# Reading an antibody interface, swap by swap

The target is a DUF721 domain-containing protein from Planctomycetota.

Target sequence: MGTDNRGPENIADILGKLFTSRGWGRKNDRLRLESAWSTAAGNELLKDTQVLGMRRGVLEIAVRNAVLLSELTQFHKRGLLTRLRTAMPGVTLTDLKFRAASW

Starting antibody Fv, numbered sequentially along each chain: VH: QVQLVESGGGVVRPGRSLRLSCAASGFTFSTFDMNWVRQAPGKGLEWVAYISDDGSEKYYRDSVKGRFTISRDDSKNTLYLQMNSLRTEDTAVYYCARLQIHVNPEGRYSSSIDVWGLGTTVTVSS VL: DIVMTQSPLSLSVTPGEPASISCRSSQSLVDSDGNTLLDWYLQKPGHSPQLLIYLASSRFSGVPDRFSGSGSGTEYTLKISRVEAEDVGVYYCMQSLENSVTFGQGTKLEIK

Predicted complex (target, then binder):
């Protein structure tokens, strides 16, 4: 599945590895990602979530509550993705992934 | 309560195959990235393979690429390692390992192996 | 692959005395977000490994405060302020910066 993709993303990955030091990942400003998440998620979610970062257009969010992780993944992802796209115009956001984490 | 239990180890001749299984319990298996890590007798730890939570990404140490395949069956809470074309240097205890994202008070984060299985022994000898 | 080099490879310590274990990486372990992706693990005799330190200096839950980690870039140190009998085992550093995870060779700690 993920190892045989021959699309443009594979070429970008190869070039990204060639320029690895400070250019690896070529991420959007972390402050912008955190602000967008705060706006999209609202105050109630912020205490149990944190922005991990964005890789290849996928924003990853750490979630420390297993029940909340399941609910966000199953029921709220599409709506949150729409709000995130509105909060980050000009940023290519292809997906939102929730990751189990502890703190 | 969180537990990883490996099985499927044994004694085989070079060139043969084995499949290792790792039964997970006490946590939501489908939300965690998983690894296999091995340890040859009297030697240090050596990472073998990784699989992402949704199975879409897999990585292998160079010495096992093309011979080993990591997989998962989330409906059975089970991680697998298919080991083909076994060599004597593959002799080791094989550990199933769960990756957990940890965030510290300063907001820094990493993935670390927070749960290790009991291990299963693979011996490859002629 | 990122090469992880530990020193010393073996260490005998009198109970109550401090111990120090070094780990050097072939390249910086700091990622683009500023996370230092260096772990320390302990494998006690006859047991599976256990996590001690993540992010170079953060103690994992339940790890005594006599364990401390430090370092950045390519140089890292694990210190035990007062070695106890239960600290016997092999200590490993590990980097997770790249997809190909690597461990140091291990440092065996013994009580003399």
């Amino acid at each position: 599945m993920g190892t045989d993709n021959r699309g443009p993303e594979n070429i970008a990955d190869i070039l990204g590895k060639l320029f690895t030091s400070r250019g690896w990942g070529r991420k959007n400003d972390r402050l912008r990602l955190e602000s967008a998440w705060s706006t999209a998620a609202g105050n109630e979610l912020l205490k149990d979530t944190q922005v991990l970062g964005m890789r290849r257009g996928v924003l990853e969010i750490a979630v420390r509550n297993a029940v909340l992780l399941s609910e966000l993944t199953q029921f709220h992802k599409r709506g949150l993705l729409t709000r995130l796209r509105t909060a980050m115009p000009g940023v290519t956001l292809t997906d939102l992934k929730f990751r189990a984490a502890s703190w | 309560q969180v537990q990883l239990v490996e099985s499927g180890g044994g004694v085989v001749r070079p060139g043969r195959s084995l499949r290792l299984s790792c039964a997970a319990s006490g946590f939501t298996f489908s939300t965690f990235d998983m690894n296999w890590v091995r340890q040859a007798p009297g030697k240090g730890l050596e990472w073998v393979a990784y699989i992402s939570d949704d199975g879409s990404e897999k990585y292998y140490r160079d010495s096992v690429k093309g011979r080993f395949t990591i997989s998962r069956d989330d409906s059975k809470n089970t991680l697998y390692l298919q080991m083909n074309s076994l060599r004597t240097e593959d002799t080791a205890v094989y550990y199933c390992a769960r990756l957990q994202i940890h965030v510290n008070p300063e907001g820094r984060y990493s993935s670390s192996i927070d749960v290790w299985g009991l291990g299963t022994t693979v011996t490859v000898s002629s | 692959d990122i090469v992880m080099t530990q020193s010393p490879l073996s260490l005998s310590v009198t109970p109550g005395e401090p111990a120090s274990i070094s780990c050097r990486s072939s390249q910086s372990l700091v990622d683009s977000d500023g996370n230092t992706l260096l772990d320390w693990y302990l494998q006690k005799p006859g047991h599976s490994p256990q996590l001690l330190i993540y992010l170079a200096s953060s103690r994992f839950s339940g790890v005594p405060d006599r364990f401390s980690g430090s370092g950045s870039g390519t140089e890292y140190t694990l210190k035990i302020s007062r070695v106890e009998a239960e600290d016997v085992g092999v200590y490993y550093c590990m980097q997770s910066l790249e997809n190909s995870v690597t461990f140091g060779q291990g440092t065996k700690l013994e009580i003399k």

All structures and outcomes here come from computation, not from experiment.

## The heavy-chain loops and the target's strands

If heavy Asp53Tyr + Tyr109Thr goes ahead, the starting design is predicted to remain the better binder. At the start, heavy Asp53 forms salt bridges with target Lys97 and Arg99, while heavy Tyr109 lies against target Leu52 and hydrogen-bonds to its backbone. The mutant cannot be placed reliably on the target. Losing the charge or the ring's long reach could explain this, but the paired swaps cannot be separated.

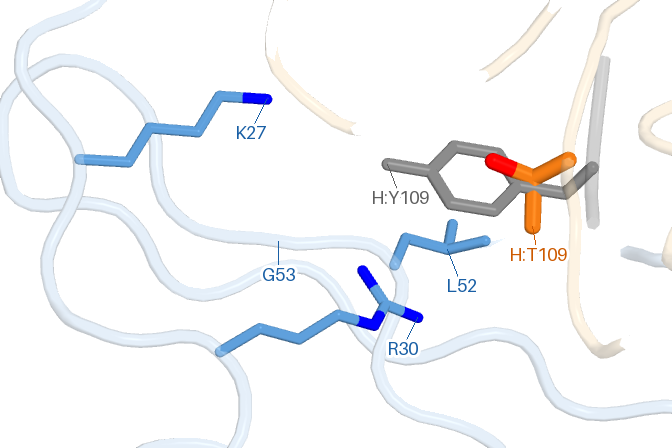
Heavy Tyr109Thr is laid onto the earlier pose, with the old side chain gray, the new one orange, and target Lys27, Arg30, Leu52 and Gly53 blue. Here and below, any dashes link polar atoms that lie close in one sampled model; the text goes by what most predictions agree on, which may be fewer bonds.

Here is the takeaway for heavy Asp54Glu + Ser56Val: predicted binding holds steady. Glutamate is one carbon longer than aspartate but equally charged, and the salt bridge to target Lys97 survives a shift in pose. Heavy position 56 makes no lasting contact as serine or valine. A tie leaves the starting design in place.

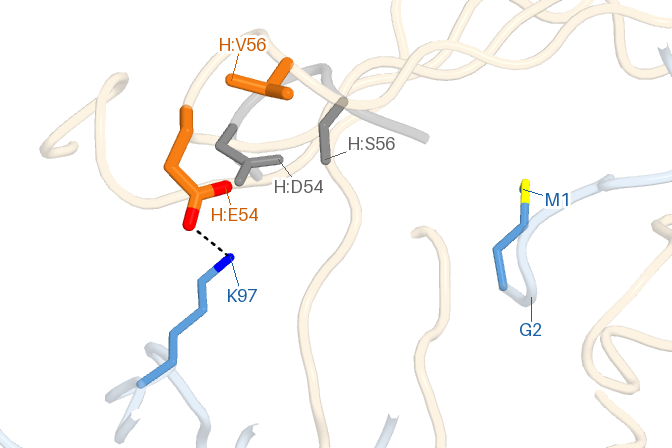
Heavy Asp54Glu + Ser56Val is shown with target Met1, Gly2 and Lys97.

In silico, the affinity of heavy Asp33Gln + Val103Ile is on par with that of the best design so far. Heavy Asp33 pairs with the charge of target Arg99, which neutral glutamine only grazes. Heavy Ile103 keeps valine's backbone hydrogen bond to target Ser102 and its contact with Trp103, and also reaches target Gln50 and Leu52. Elsewhere, heavy Glu57 gains a salt bridge to target Arg56. Gains may offset a loss, or neither swap may matter much here.

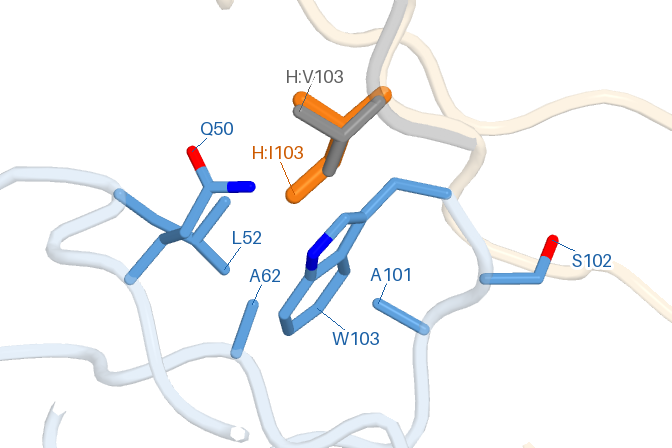
Heavy Val103Ile is shown among target Gln50, Leu52, Ser102 and Trp103.

If heavy Ile101Asp is introduced, the mutant is expected to bind less well than the best design so far. Heavy Ile101, in CDR-H3, nestles against target Leu52, Arg99 and Ala101, and its backbone hydrogen-bonds to that of target Ser102. With aspartate, no dependable pose emerges. An acid might seem to suit the nearby arginine, but putting a charge into a largely nonpolar contact probably costs more than it returns.

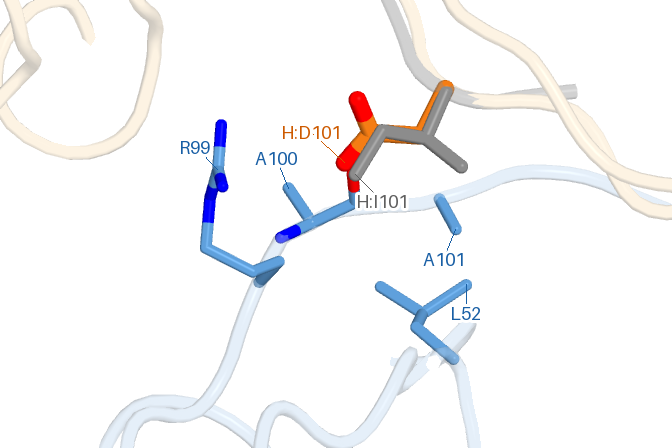
Heavy Ile101Asp is laid onto the earlier pose beside target Leu52, Arg99, Ala100 and Ala101.

## The edge of CDR-H2

For heavy Ser56Thr, the takeaway is that modelled binding stays about the same. Threonine keeps the hydroxyl and adds a methyl group, yet neither residue holds on to the target. The pose moves and light Ser32 comes to rest against target Arg26, with no evident benefit.

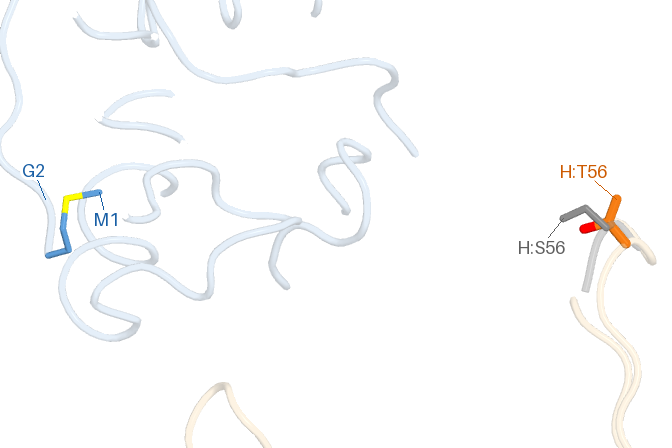
Heavy Ser56Thr is shown with target Met1 and Gly2.

The computed affinity of heavy Ser56Asp is level with that of the best design so far. Like serine, the aspartate finds no steady partner. As the pose adjusts, salt bridges form between heavy Glu57 and target Arg56, and between light Asp33 and target Arg26, so extra contacts need not mean a better prediction. Heavy position 56 accepts nonpolar, polar and charged side chains, probably because it lies outside the contact surface.

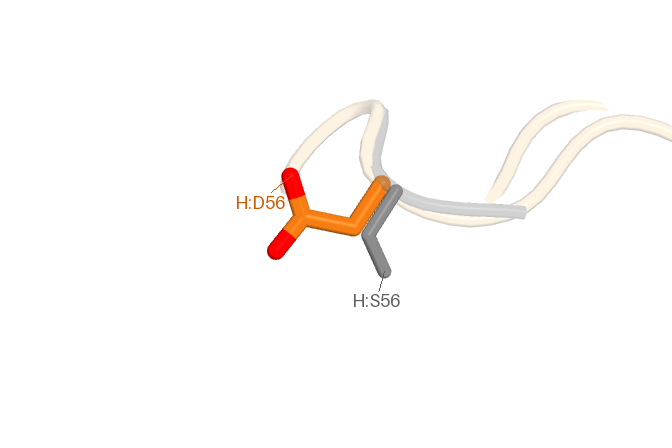
Heavy Ser56Asp is shown with the old binder laid onto the new pose and no target residue near enough to draw.

## CDR-H1 and CDR-H3

If heavy Asp33Trp goes ahead, the best design so far is predicted to stay the stronger binder. The salt bridge from heavy Asp33 to target Arg99 is no longer possible, and the mutant's position becomes uncertain. Glutamine also removes that charge and is tolerated, so the bulky indole may be the problem. That inference is tentative, because glutamine comes paired with heavy Val103Ile.

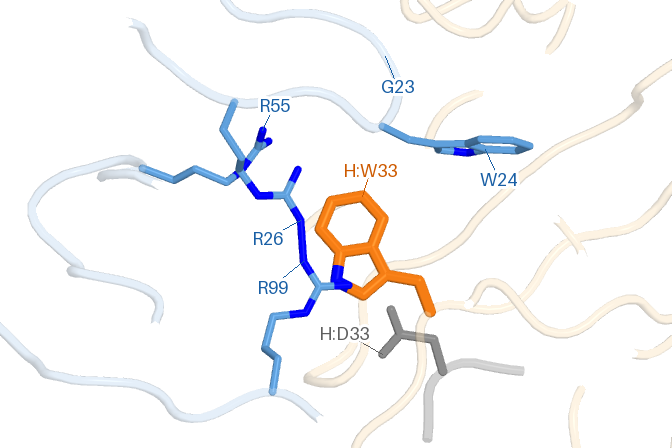
Heavy Asp33Trp is shown with target Gly23, Trp24, Arg26, Arg55 and Arg99.

Here is the takeaway for heavy Val103Trp + Gly107Asp: predicted binding deteriorates. Heavy Val103 sits against target Trp103 and pairs its backbone with target Ser102, while heavy Gly107 just brushes target Arg30 and Gln50. The mutant yields no trustworthy arrangement. Tryptophan may crowd the backbone pairing, or replacing the flexible glycine may strain the loop.

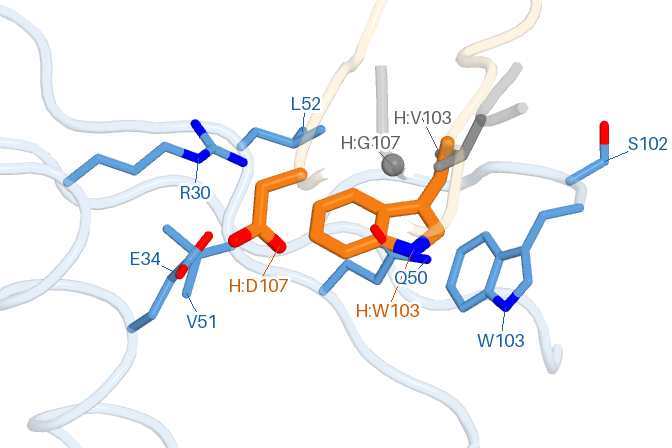
Heavy Val103Trp + Gly107Asp is laid onto the earlier pose near target Arg30, Gln50, Ser102 and Trp103.

In silico, the affinity of heavy Thr31Tyr + Val103Ile improves greatly over that of the best design so far. Heavy Thr31 touches Leu69 on a target helix. In the shifted pose, the larger tyrosine covers target Leu69 and Ser70 and hydrogen-bonds to the serine. Heavy Ile103 retains the backbone bond to target Ser102 and the packing against Trp103, and adds target Gln50.

Fuller packing at both sites is a plausible reason, although neither swap is tested alone and neither can claim the credit. Both are carried forward, making this mutant the best design so far.

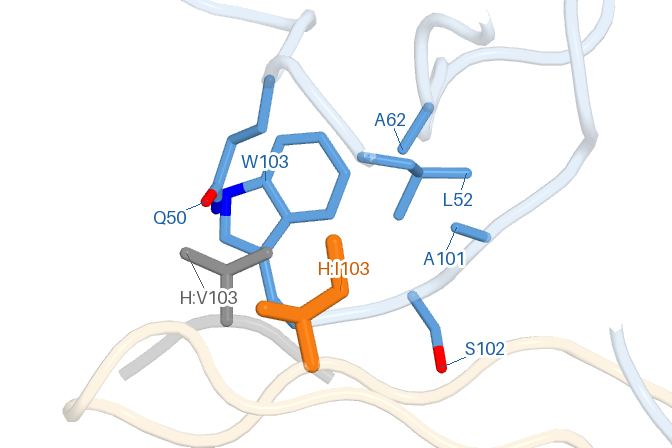
Heavy Val103Ile is shown with target Gln50, Leu52, Ala62, Ala101, Ser102 and Trp103.

If heavy Ile101Phe is added, the mutant is expected to fall far behind the best design so far. Isoleucine's fit against target Leu52, Arg99 and Ala101 gives way to a complex that cannot be modelled with confidence. Phenylalanine is also hydrophobic, but its ring is larger, flat and rigid. Taken with the aspartate result, this suggests that the site selects for shape as well as nonpolar character.

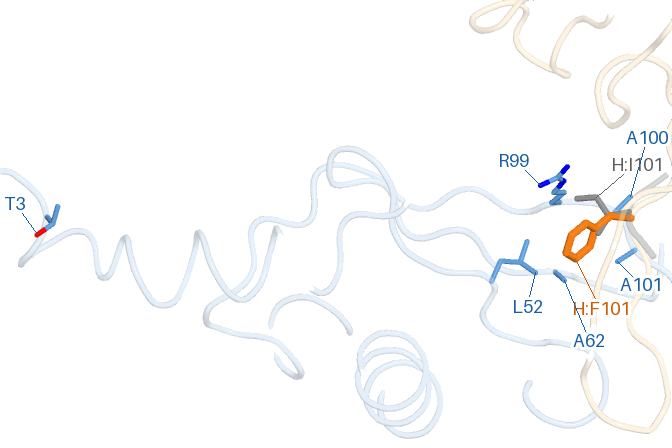
Heavy Ile101Phe is shown among target Leu52, Ala62, Arg99, Ala100 and Ala101.

For heavy Tyr31Leu + light Asn99Ile, the takeaway is that computed binding holds steady. The pose shifts, and heavy Leu31 gives up target Ser70, keeps Leu69, and picks up Ala66 and Ala100. Light position 99, in CDR-L3, has no persistent contact before or after. Nonpolar packing may therefore stand in for tyrosine's hydrogen bond. Neither swap is kept.

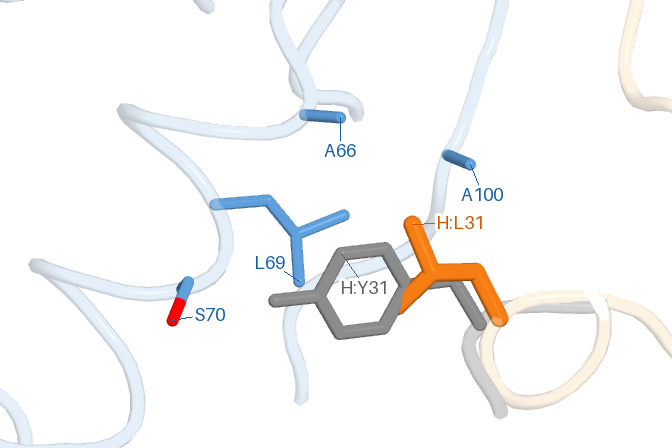
Heavy Tyr31Leu is shown with target Ala66, Leu69, Ser70 and Ala100.

## CDR-H3 along the target's C-terminal loop

The modelled affinity of heavy Gln100Ile declines sharply relative to the best design so far. Both side chains rest against target Ala101, but the pose changes and heavy His102 loses its hydrogen bond to target Ser102. These contacts do not explain so large a drop. Isoleucine branches close to the backbone and might disturb the loop's shape.

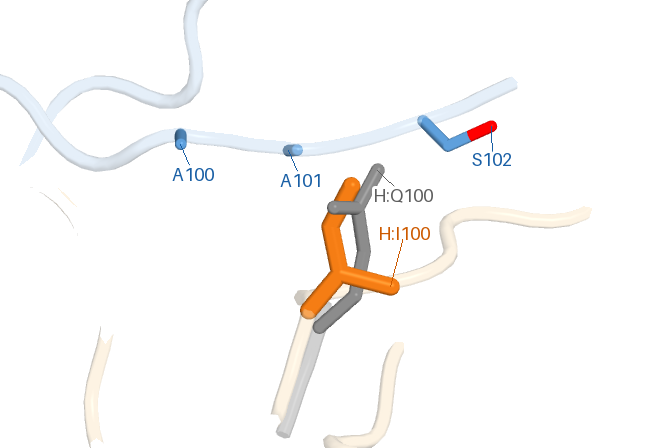
Heavy Gln100Ile is shown beside target Ala100, Ala101 and Ser102.

If heavy His102Leu goes ahead, the mutant is predicted to outperform the best design so far. Histidine hydrogen-bonds to target Ser102, whereas leucine only skims it in an altered pose. The direct contacts do not account for the gain. They do suggest that this hydrogen bond is dispensable, so its loss is unlikely to explain the heavy Gln100Ile result. Heavy Leu102 is carried forward.

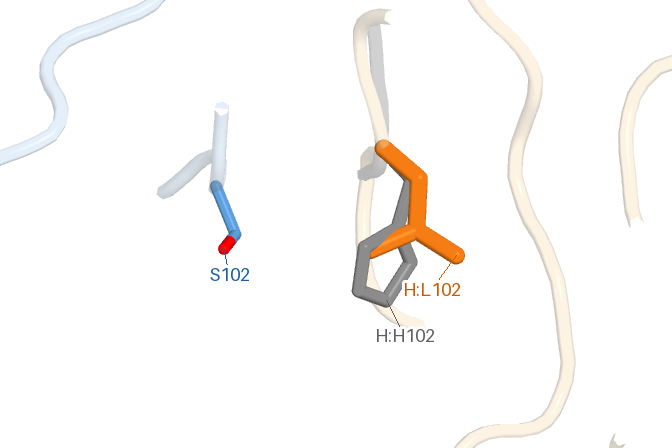
Heavy His102Leu is shown next to target Ser102.

## Around the target's basic side chains

Here is the takeaway for heavy Asp33Ser + Tyr109Glu: predicted binding deteriorates severely. Serine cannot replace heavy Asp33's salt bridge to target Arg99, and glutamate puts a charge where heavy Tyr109 lies against target Leu52 and bonds to its backbone. No reliable pose remains. Both mutants that replace this tyrosine fare poorly, which hints that it matters, but each also removes an aspartate.

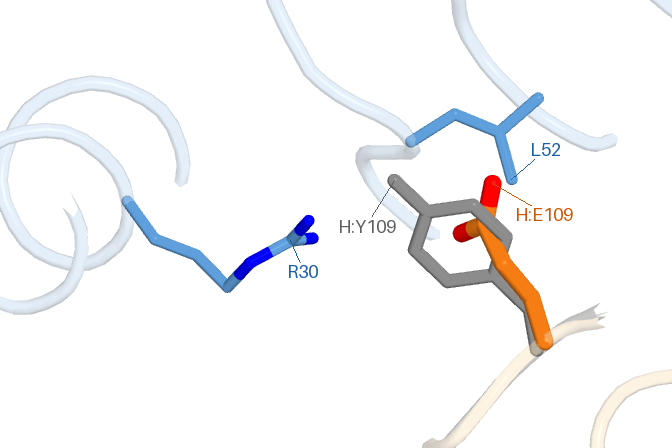
Heavy Tyr109Glu is shown with target Arg30 and Leu52.

In silico, the affinity of heavy Asp53Gln + light Asp33Glu falls far below that of the best design so far. Heavy Gln53 trades the salt bridges to target Lys97 and Arg99 for glancing contact with target Phe98 and Arg99. Light Glu33, in CDR-L1, keeps its charge, yet in the shifted pose it loses the salt bridge to target Arg26 and only brushes target Leu52, Gly53 and Met54. Lost charge pairing is the likely cause, though each swap's share is unknown. Neither is kept.

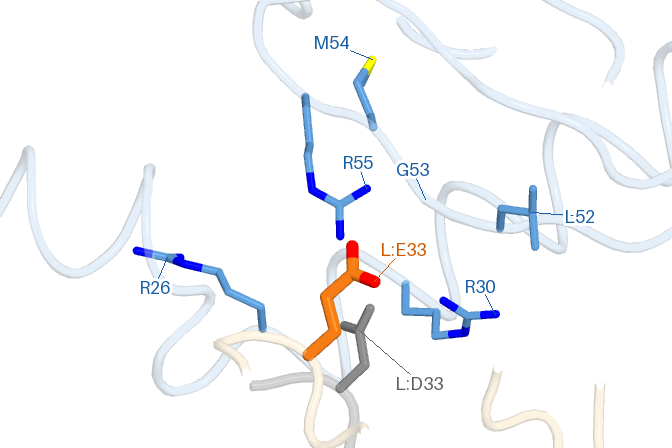
Light Asp33Glu is shown with target Arg26, Arg30, Leu52, Gly53, Met54 and Arg55.

## The whole interface

The best design overall carries heavy Thr31Tyr + His102Leu + Val103Ile. It is predicted to bind far better than the start, and its interface is modelled with moderate confidence.

Final sequence: VH: QVQLVESGGGVVRPGRSLRLSCAASGFTFSYFDMNWVRQAPGKGLEWVAYISDDGSEKYYRDSVKGRFTISRDDSKNTLYLQMNSLRTEDTAVYYCARLQILINPEGRYSSSIDVWGLGTTVTVSS VL: DIVMTQSPLSLSVTPGEPASISCRSSQSLVDSDGNTLLDWYLQKPGHSPQLLIYLASSRFSGVPDRFSGSGSGTEYTLKISRVEAEDVGVYYCMQSLENSVTFGQGTKLEIK

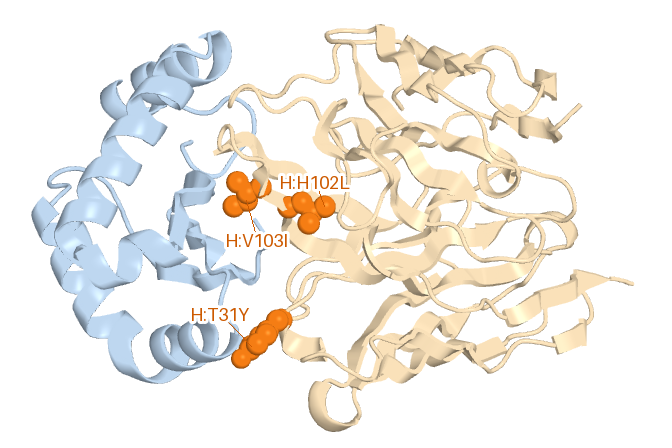
The final complex is shown with the target pale blue, the binder pale orange, and the side chains that differ from the start as orange spheres.

The predictions favor acids facing the target's basic residues: heavy Asp53 at target Lys97 and Arg99, heavy Asp33 at Arg99, aspartate or glutamate at heavy 54 for Lys97, and light Asp33, alongside light Ser32, at target Arg26.

In CDR-H3, they favor branched, medium-sized hydrophobic residues at heavy 101 and 103. Isoleucines there pack against the surface around target Leu52 and Trp103 while their backbones pair with target Ser102. Heavy Tyr109 supplies a ring and a hydrogen bond at target Leu52. Glutamine is preferred to isoleucine at heavy 100, and leucine to histidine at heavy 102, for reasons the contacts leave unclear. At heavy 31, tyrosine or leucine can cover target Leu69. The hydrogen bond to target Ser70 is absent from the final model and appears optional.

Heavy 56 and light 99 seem to offer little leverage. The predictions argue against an acid or an aromatic ring at heavy 101 and against tryptophan at heavy 33. On the weaker evidence of paired swaps, they also discourage neutralizing heavy Asp53, replacing heavy Tyr109, lengthening light Asp33, or combining tryptophan at heavy 103 with aspartate at heavy 107.